Interviewer: The surface in question is a mostly helical patch on a RidA family protein, with some loop and strand, and the binder is an antibody Fv.

The target is: MTLERTAVNPVAWSQELGFNQGELVSGETRTLYISGQTAMSAEGRPEHDGDIAAQLALSLDNVEGVLAAAGMSLGNLVRLNVYTTDVDALFPHYGVLAARLAAAAVAPTTTMLQVTRLAVPGQLVELEATAVA

The starting design is: VH: QVQLVQSGAEVKKPGASVKVSCKAFGYTFTGHRTHWVRQAPGQGLEWVGWISPNNGLTRYAQKFQGRVTMTRDTSISTAYMELSRLRSDDTAVYYCARSRRGFFSYFDSWGQGTMVTVSS VL: DIQMTQSPSSVSASVGDRVTIACQASQYIGKALNWYQQRPGKAPQLLIYAADYLESGVPSRFSGSGSGTDFTLTINSLQPEDFATYYCQQGDYSRGTFGGGTKLEIK

Predicted complex (target, then binder):
Amino acid sequence: MTLERTAVNPVAWSQELGFNQGELVSGETRTLYISGQTAMSAEGRPEHDGDIAAQLALSLDNVEGVLAAAGMSLGNLVRLNVYTTDVDALFPHYGVLAARLAAAAVAPTTTMLQVTRLAVPGQLVELEATAVA
Amino acid sequence: QVQLVQSGAEVKKPGASVKVSCKAFGYTFTGHRTHWVRQAPGQGLEWVGWISPNNGLTRYAQKFQGRVTMTRDTSISTAYMELSRLRSDDTAVYYCARSRRGFFSYFDSWGQGTMVTVSS
Amino acid sequence: DIQMTQSPSSVSASVGDRVTIACQASQYIGKALNWYQQRPGKAPQLLIYAADYLESGVPSRFSGSGSGTDFTLTINSLQPEDFATYYCQQGDYSRGTFGGGTKLEIK
């Protein structure tokens, strides 16, 4: 059984934004569900109050930390959900996320949503992910 | 050091085509879009379009749709813009510029510009 | 069809002055607004992205503000090298509409 990942793009526009329209996965032997990651230190302290760009970067670092603890990397991502309190403030910085995913040669299926607030006061962005191997 | 180096000046007659090149240095070419922006003498900046080098996807300003073709050669980190059926009002400096990929584009590095003169 | 309207089209000022340049979008654009400086005979250079983020290496006398449709570039304490043309630009992923430009001239 060999892991096969097939990008499914009946339209091409989303690849420019760093995500596939769909991804068909077969032959995986491990699936990692990653809880929502925010800009939290290893000690559980909220960081980068008021700085959505720094919060996005640390949130992705925290996703990477969970991946590494499971013996995976960003290249294993198949799904990414992005929750933010302010889409307009986040959009100019999305290219940083897209660049890190591109450097890992991955374009996970992605949803971005604006929410009224996140569970931890002061957190402006939260990343939820799924990975396969 | 991030750098975009463009091909030299061109003089063309009306009805001809021109192809301008833009070679990228110091960054991952496929991780950024390459945009083209022109400026007629004494005039403001006008966006022409972009190409994504990783898959060749393009977007053109409606004014140029049907006359412009953008391509790239990822083996030499070079983007191209070809403008056909040239008119005298296509006389301009043509710049290439890069942007990060994503929902939002800003041009953080620019080429030196290529003067294209269209005259009878 | 988004239009970006800059005002004024030109301004005369002295070294040390504070200058503001306005940009208005014909539609809501959130913070998707960039500012560029262009010196004569040179390619434009990015000053401000996302309405109010200063590009690396740009002096702190430059600042941007605004959201939605109304945006401002401010230059505090003008220097001789600041006399140039300034452009705002709407930067959604599908197009990159520029304002008409503002020429800043020495008084």

Designer: Every structure and effect on binding here is computed, not measured. H: and L: mark the antibody's heavy and light chains, and unprefixed residues are the target's. Numbering runs sequentially along each chain.

Interviewer: Is the H:Pro53Ala/H:Arg100Gln/L:Tyr93Trp variant worse at binding than the start?

Designer: No, it is predicted to be better, and becomes the incumbent, the design we build on. The start has no reliable pose, whereas now L:Trp93 in CDR-L3 rests against Trp13, Glu16 and Leu17. Neither heavy-chain replacement makes steady contact. The broad indole may supply an anchor, but this step doesn't isolate it.

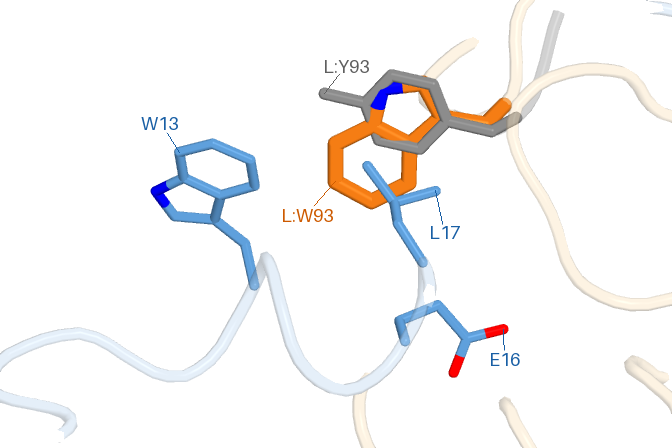
L:Tyr93Trp beside Trp13, Glu16 and Leu17, with the old side chain gray, the new orange and the target blue. Throughout, dashed lines are the polar contacts of just the one model drawn; the description keeps to bonds found in a majority of the models.

Interviewer: After H:Ser52Met, how well does it bind?

Designer: Less well, by prediction, so serine stays. Its hydrogen bond from CDR-H2 to Glu16 becomes mere packing. Glu16 gains a salt bridge with H:Arg59 but loses those with H:Arg33 and H:Arg101, and L:Trp93 leaves Trp13. A longer, nonpolar side chain seems to disturb this polar cluster.

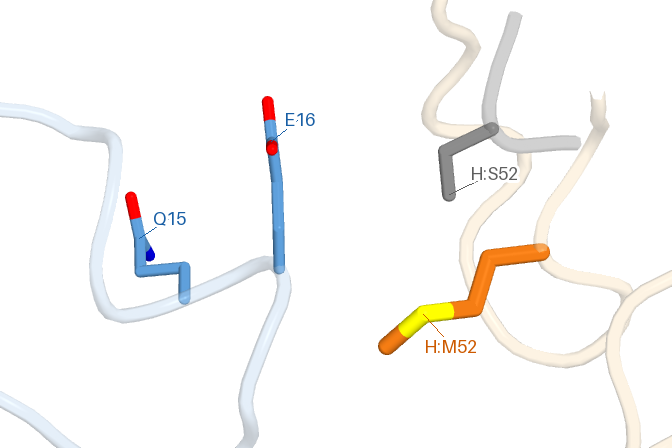
H:Ser52Met beside Gln15 and Glu16.

Interviewer: Does the H:Arg33Tyr variant still hold on as well?

Designer: No, its modelled hold is weaker, and arginine stays. This CDR-H1 residue forms a salt bridge with Glu16, which tyrosine only grazes. Losing the charge pairing is the likely cost.

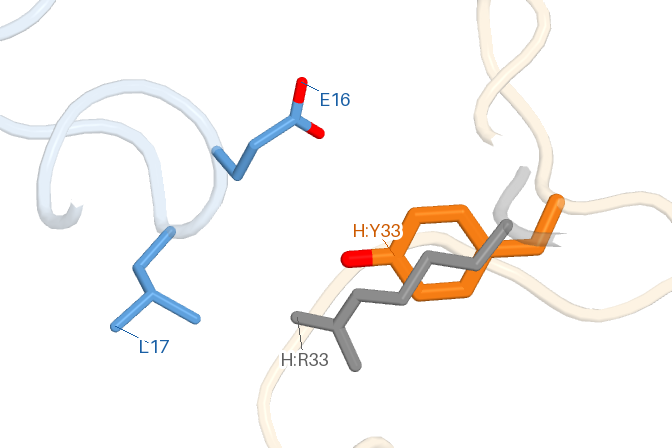
H:Arg33Tyr beside Glu16 and Leu17.

Interviewer: Give me a call on H:Ser52Lys/H:Leu57Tyr/H:Arg101Gly: keep, cut, or indifferent?

Designer: Cut; predicted binding worsens greatly, and no dependable pose remains. In the incumbent all three positions meet Glu16: serine by a hydrogen bond, leucine by packing, and the CDR-H3 arginine by a salt bridge. Changing them together plausibly dismantles that site, though none can be blamed alone.

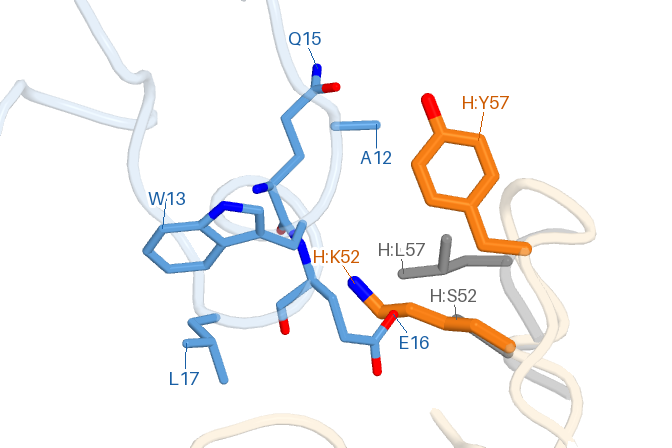
H:Leu57Tyr and H:Ser52Lys laid onto the earlier design's pose, near Trp13, Gln15 and Glu16.

Interviewer: Is H:Phe104Tyr/L:Gly30Asp worse than the incumbent?

Designer: Yes, it is computed to be worse and is dropped. H:Phe104 lies against Pro92, and L:Gly30 brushes Asp88. The variant can't be placed with confidence, so I can only suspect that a hydroxyl suits the nonpolar contact poorly, or that the new carboxylate repels Asp88.

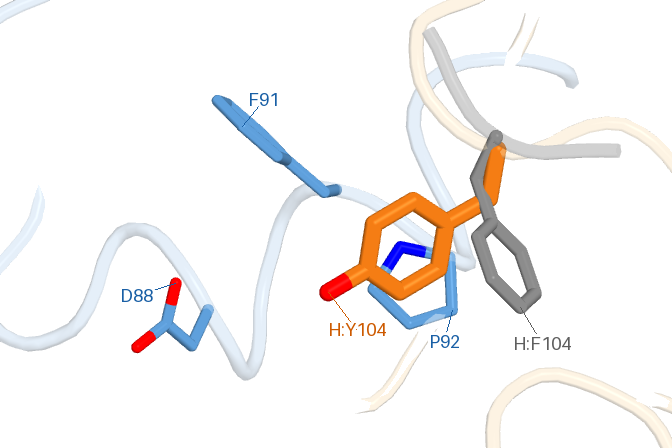
H:Phe104Tyr beside Asp88, Phe91 and Pro92.

Interviewer: How well does it bind after H:Ser52Asn/H:Phe103Tyr/L:Ala32Lys?

Designer: About as well as before, the prediction says, so the incumbent stands. Asparagine preserves the hydrogen bond to Glu16. Tyrosine keeps the ring's contacts with Leu17, Phe91 and Tyr94 and adds Met112, while lysine reaches Phe91. Glu16 also gains a hydrogen bond from H:Asn55 but loses its salt bridge with H:Arg101, so gains and losses may cancel.

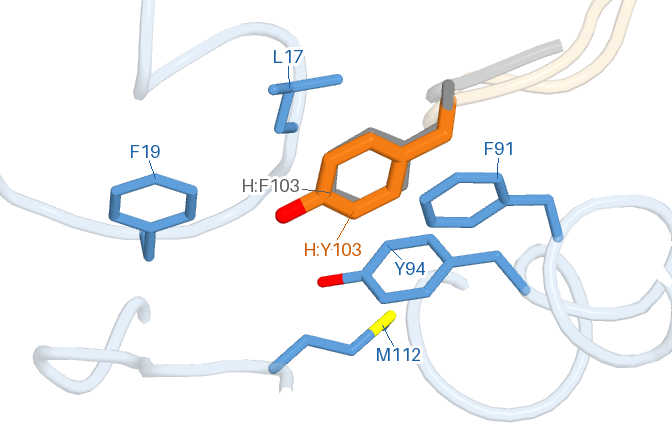
H:Phe103Tyr among Leu17, Phe19, Phe91, Tyr94 and Met112.

Interviewer: Does H:Arg101Ile/H:Tyr106Pro/L:Tyr53Phe hold the target as well as before?

Designer: No, it is expected to hold less well, and is discarded. Isoleucine trades the Glu16 salt bridge for contact with Leu17. In CDR-L2, phenylalanine lacks the hydroxyl for the hydrogen bond to His93. Neither residue at H:106 makes steady contact, though proline could distort CDR-H3. Any of these might contribute.

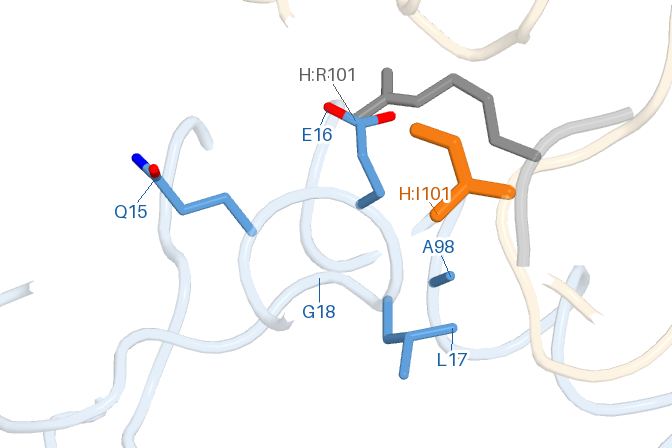
H:Arg101Ile near Glu16, Leu17 and Ala98.

Interviewer: Your call on H:Arg101Leu: keep, cut, or indifferent?

Designer: Keep; predicted binding improves greatly. Leucine gives up the Glu16 salt bridge and settles against Ala98, and the pose shifts. H:Arg59 now pairs with Glu16, H:Leu57 meets Gln15, and H:Asn54 meets Ala102. The H:Arg33 salt bridge goes, as do the hydrogen bonds from H:Ser52 to Glu16 and L:Tyr28 to Asp88. I infer that leucine suits this alanine-rich helix, while another arginine can satisfy the glutamate. Being nonpolar may not suffice, since isoleucine, with its companion replacements, lands elsewhere.

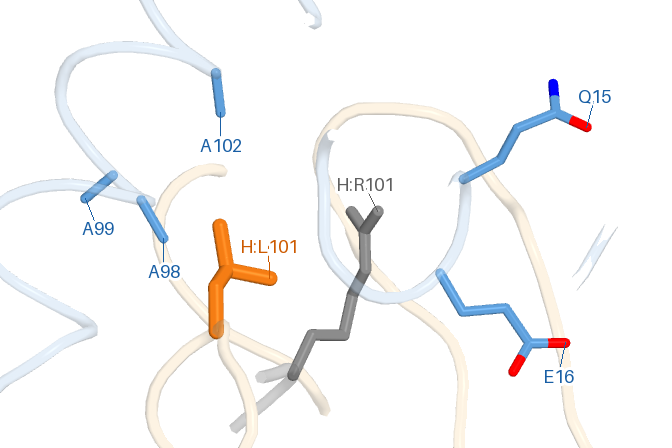
H:Arg101Leu near Glu16, Ala98, Ala99 and Ala102.

Interviewer: Is H:Gln100Ile/L:Trp93Met worse than this new incumbent?

Designer: Yes, it is modelled as worse, so neither stays. In the shifted pose, H:Gln100 hydrogen-bonds to the backbone of Phe91, Pro92 and Gly95, where isoleucine's side chain can only pack. Methionine keeps Leu17 but loses tryptophan's contact with Trp13 and hydrogen bond to Glu16. Both losses could matter.

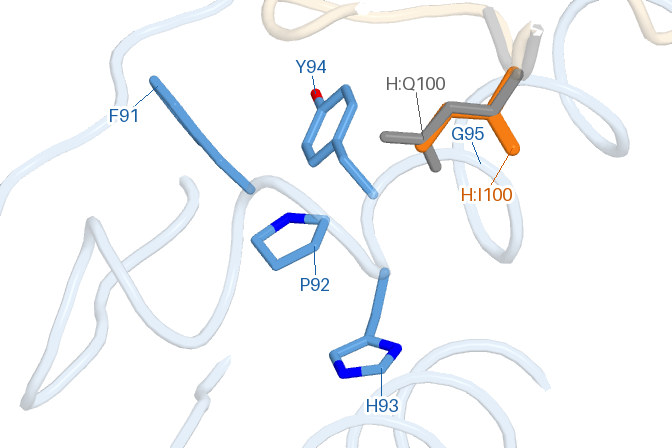
H:Gln100Ile beside Phe91, Pro92 and Gly95.

Interviewer: After H:His32Tyr/L:Ala32Met, how well does it bind?

Designer: Better, by prediction, and both carry forward. Methionine in CDR-L1 reaches Phe91, where alanine has no steady contact, although H:Gln100 loses its bond to the Pro92 backbone. A flexible, nonpolar side chain suits an aromatic face. H:32 makes no lasting contact either way, but an indirect contribution remains possible.

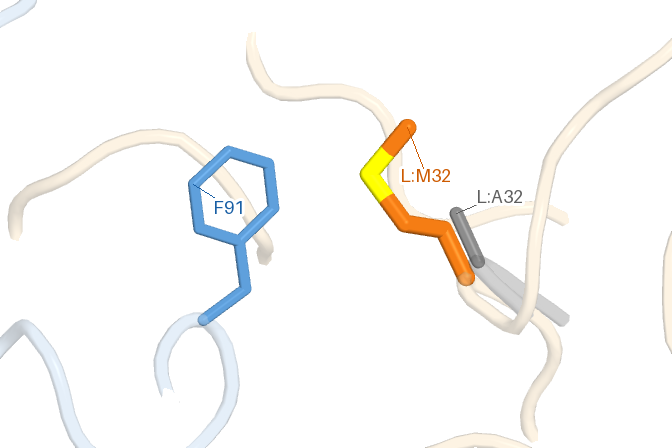
L:Ala32Met beside Phe91.

Interviewer: Does the H:Leu57Ile variant still hold on as well?

Designer: Yes, just as well in the prediction, and leucine stays. Isoleucine keeps the contact with Gln15 and adds Glu16 without evident benefit. This CDR-H2 position apparently accepts either shape.

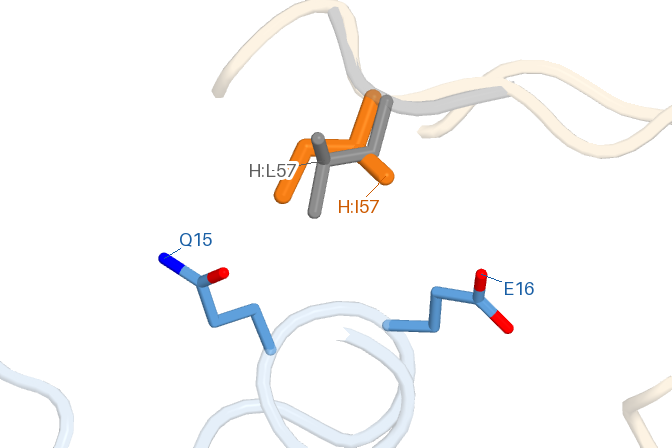
H:Leu57Ile beside Gln15 and Glu16.

Interviewer: Keep, cut, or indifferent on H:Gly102Ser/L:Lys31Val/L:Ala50Ser?

Designer: Cut; computed binding worsens sharply. H:Gly102 skims Leu17, Tyr94 and Ala98. Serine there presses on Tyr94, while H:Leu101 loses Ala98, H:Phe103 loses Tyr94 and H:Asn54 loses Ala102, suggesting there is little room for a side chain. The light chain may share the blame: valine still touches Asp88 but lacks lysine's complementary charge, and L:Ser50 loosens alanine's contact with Pro92.

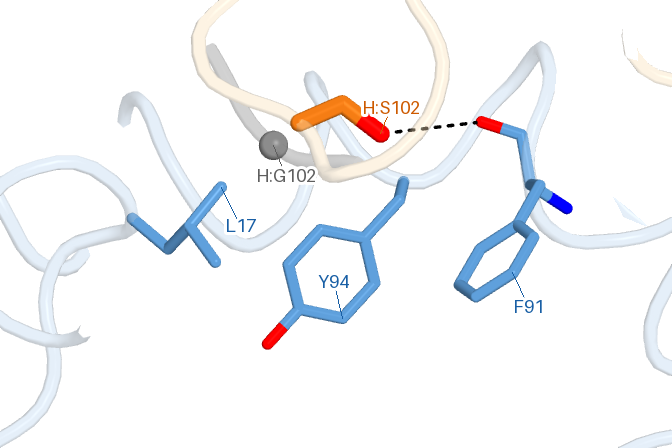
H:Gly102Ser beside Leu17, Phe91 and Tyr94.

Interviewer: Is L:Arg95Leu worse than the incumbent?

Designer: No, it is predicted to be equivalent, and isn't adopted. Neither side chain at this CDR-L3 position steadily touches the target, which probably explains the indifference.

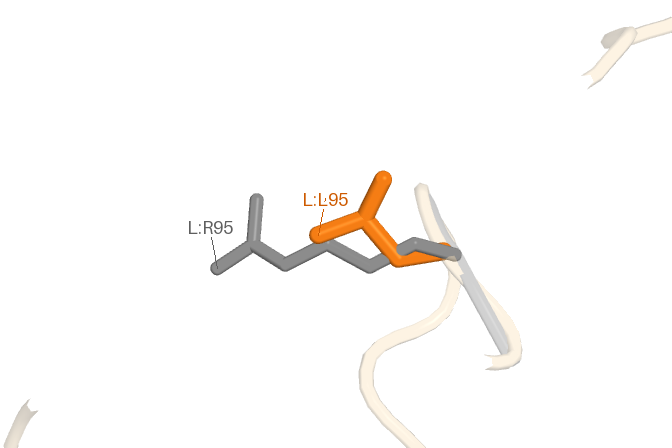
L:Arg95Leu, with no target residue close enough to draw.

Interviewer: How well does it bind after L:Tyr49Leu?

Designer: About as well as before, as modelled, so tyrosine remains. Both residues at this framework position lie against Pro92, although with leucine L:Ala50 loses its own contact there. An aromatic ring seems dispensable.

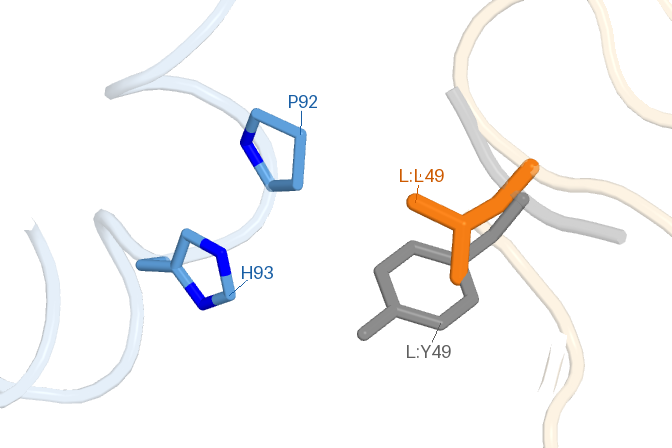
L:Tyr49Leu beside Pro92 and His93.

Interviewer: Does H:Gly31Asp/H:Ser52Asn/L:Tyr53Ser hold on as well as before?

Designer: Yes, and it is predicted to hold even better, becoming the incumbent. Aspartate in CDR-H1 rests on Ala99, which glycine only grazes. H:52 has no steady contact before or after, and serine drops L:Tyr53's faint contacts with Ala89 and His93. The added packing may help, but these contacts explain the gain only weakly.

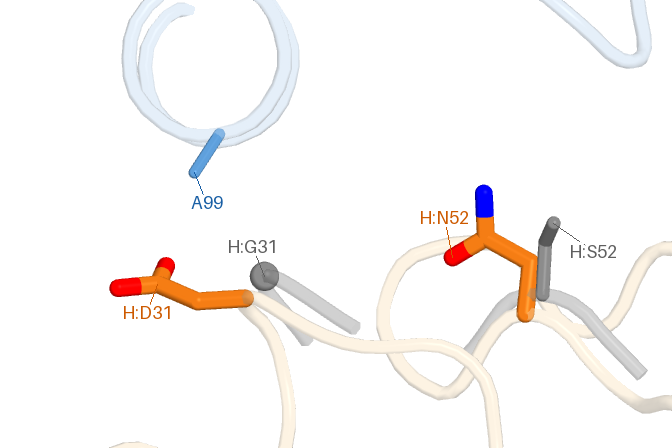
H:Gly31Asp and H:Ser52Asn, shown with Ala99.

Interviewer: Give me a call on H:Gly102His/H:Tyr106Trp.

Designer: Cut; expected binding falls a long way. Histidine leans on Tyr94, and tryptophan keeps H:Tyr106's packing against Pro92 but loses the hydrogen bond to its backbone. H:Asp31 and H:Asn54 come off Ala99 and Ala102, and H:Gln100 loses its bond to Phe91. Bulk at H:102 may again be prying the binder from the helix, though neither step tests it alone.

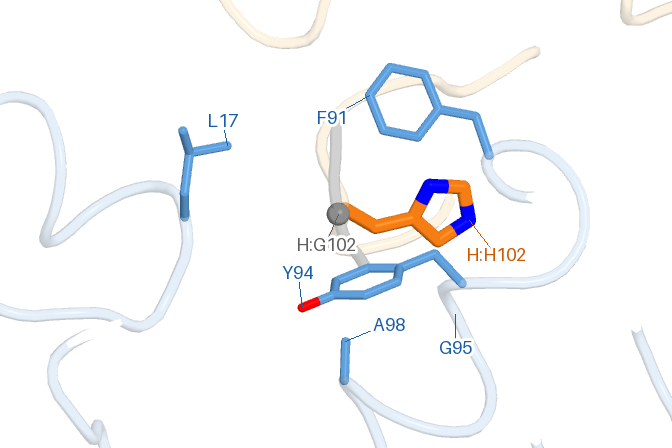
H:Gly102His near Leu17, Tyr94, Gly95 and Ala98.

Interviewer: Is H:Gln100Trp/L:Met32Phe/L:Ala50Trp worse than the incumbent?

Designer: Yes, far worse by prediction, and it is dropped. Glutamine's backbone hydrogen bonds, now to Phe91, Tyr94 and Gly95, give way to packing against His93, Gly95 and Val96. L:Phe32 still meets Phe91, and L:Trp50 extends from Pro92 to Asp88 and Phe91. Yet H:Phe103 loses Met112, H:Phe104 loses Phe91, and H:Tyr106 no longer lies against Pro92. The new rings seem to crowd out the existing ones.

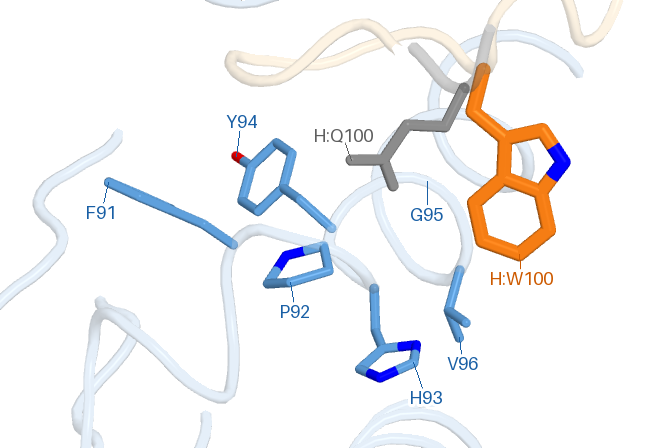
H:Gln100Trp beside Phe91, His93, Gly95 and Val96.

Interviewer: Which design comes out best overall?

Designer: The one carrying H:Gly31Asp/H:His32Tyr/H:Ser52Asn/H:Pro53Ala/H:Arg100Gln/H:Arg101Leu and L:Ala32Met/L:Tyr53Ser/L:Tyr93Trp. It is predicted to bind far better than the start, with a confidently modelled interface.

Its sequence is: VH: QVQLVQSGAEVKKPGASVKVSCKAFGYTFTDYRTHWVRQAPGQGLEWVGWINANNGLTRYAQKFQGRVTMTRDTSISTAYMELSRLRSDDTAVYYCARSQLGFFSYFDSWGQGTMVTVSS VL: DIQMTQSPSSVSASVGDRVTIACQASQYIGKMLNWYQQRPGKAPQLLIYAADSLESGVPSRFSGSGSGTDFTLTINSLQPEDFATYYCQQGDWSRGTFGGGTKLEIK

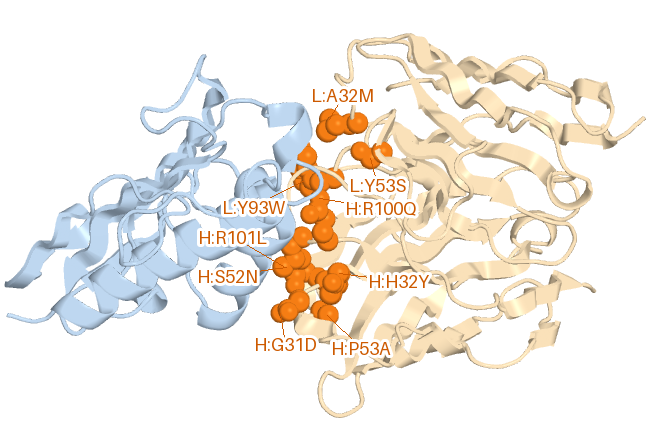
The whole final complex, with the target pale blue, the binder pale orange and side chains that differ from the start as orange spheres.

Interviewer: So what does this target want from a binder?

Designer: The predictions favor a CDR-H3 that combines backbone hydrogen bonds with close nonpolar packing. That means glutamine at H:100 for the backbone around Phe91 to Gly95, leucine at H:101 against Ala98, and glycine at H:102. An aromatic ring at H:103 sits among Leu17, Phe19, Phe91, Tyr94 and Met112. H:Phe104 and H:Tyr106 cover the Phe91 and Pro92 patch, helped by L:Met32, a small L:Ala50, and tyrosine or leucine at L:49.

Around that core, they favor tryptophan at L:93 against Trp13 and Leu17, and polar partners for Glu16, with H:Arg59 at its carboxylate and H:Arg33 at its backbone. L:Lys31 meets Asp88, while H:Asp31 and H:Asn54 rest on the helix's alanines.

They disfavor long side chains at H:52, at least in the earlier pose, along with swapping hydrogen-bonding groups for bulk at H:100 or H:106 and crowding H:102 or L:50. Most of those warnings come from combined replacements, so they are less certain than the single-replacement case for leucine at H:101.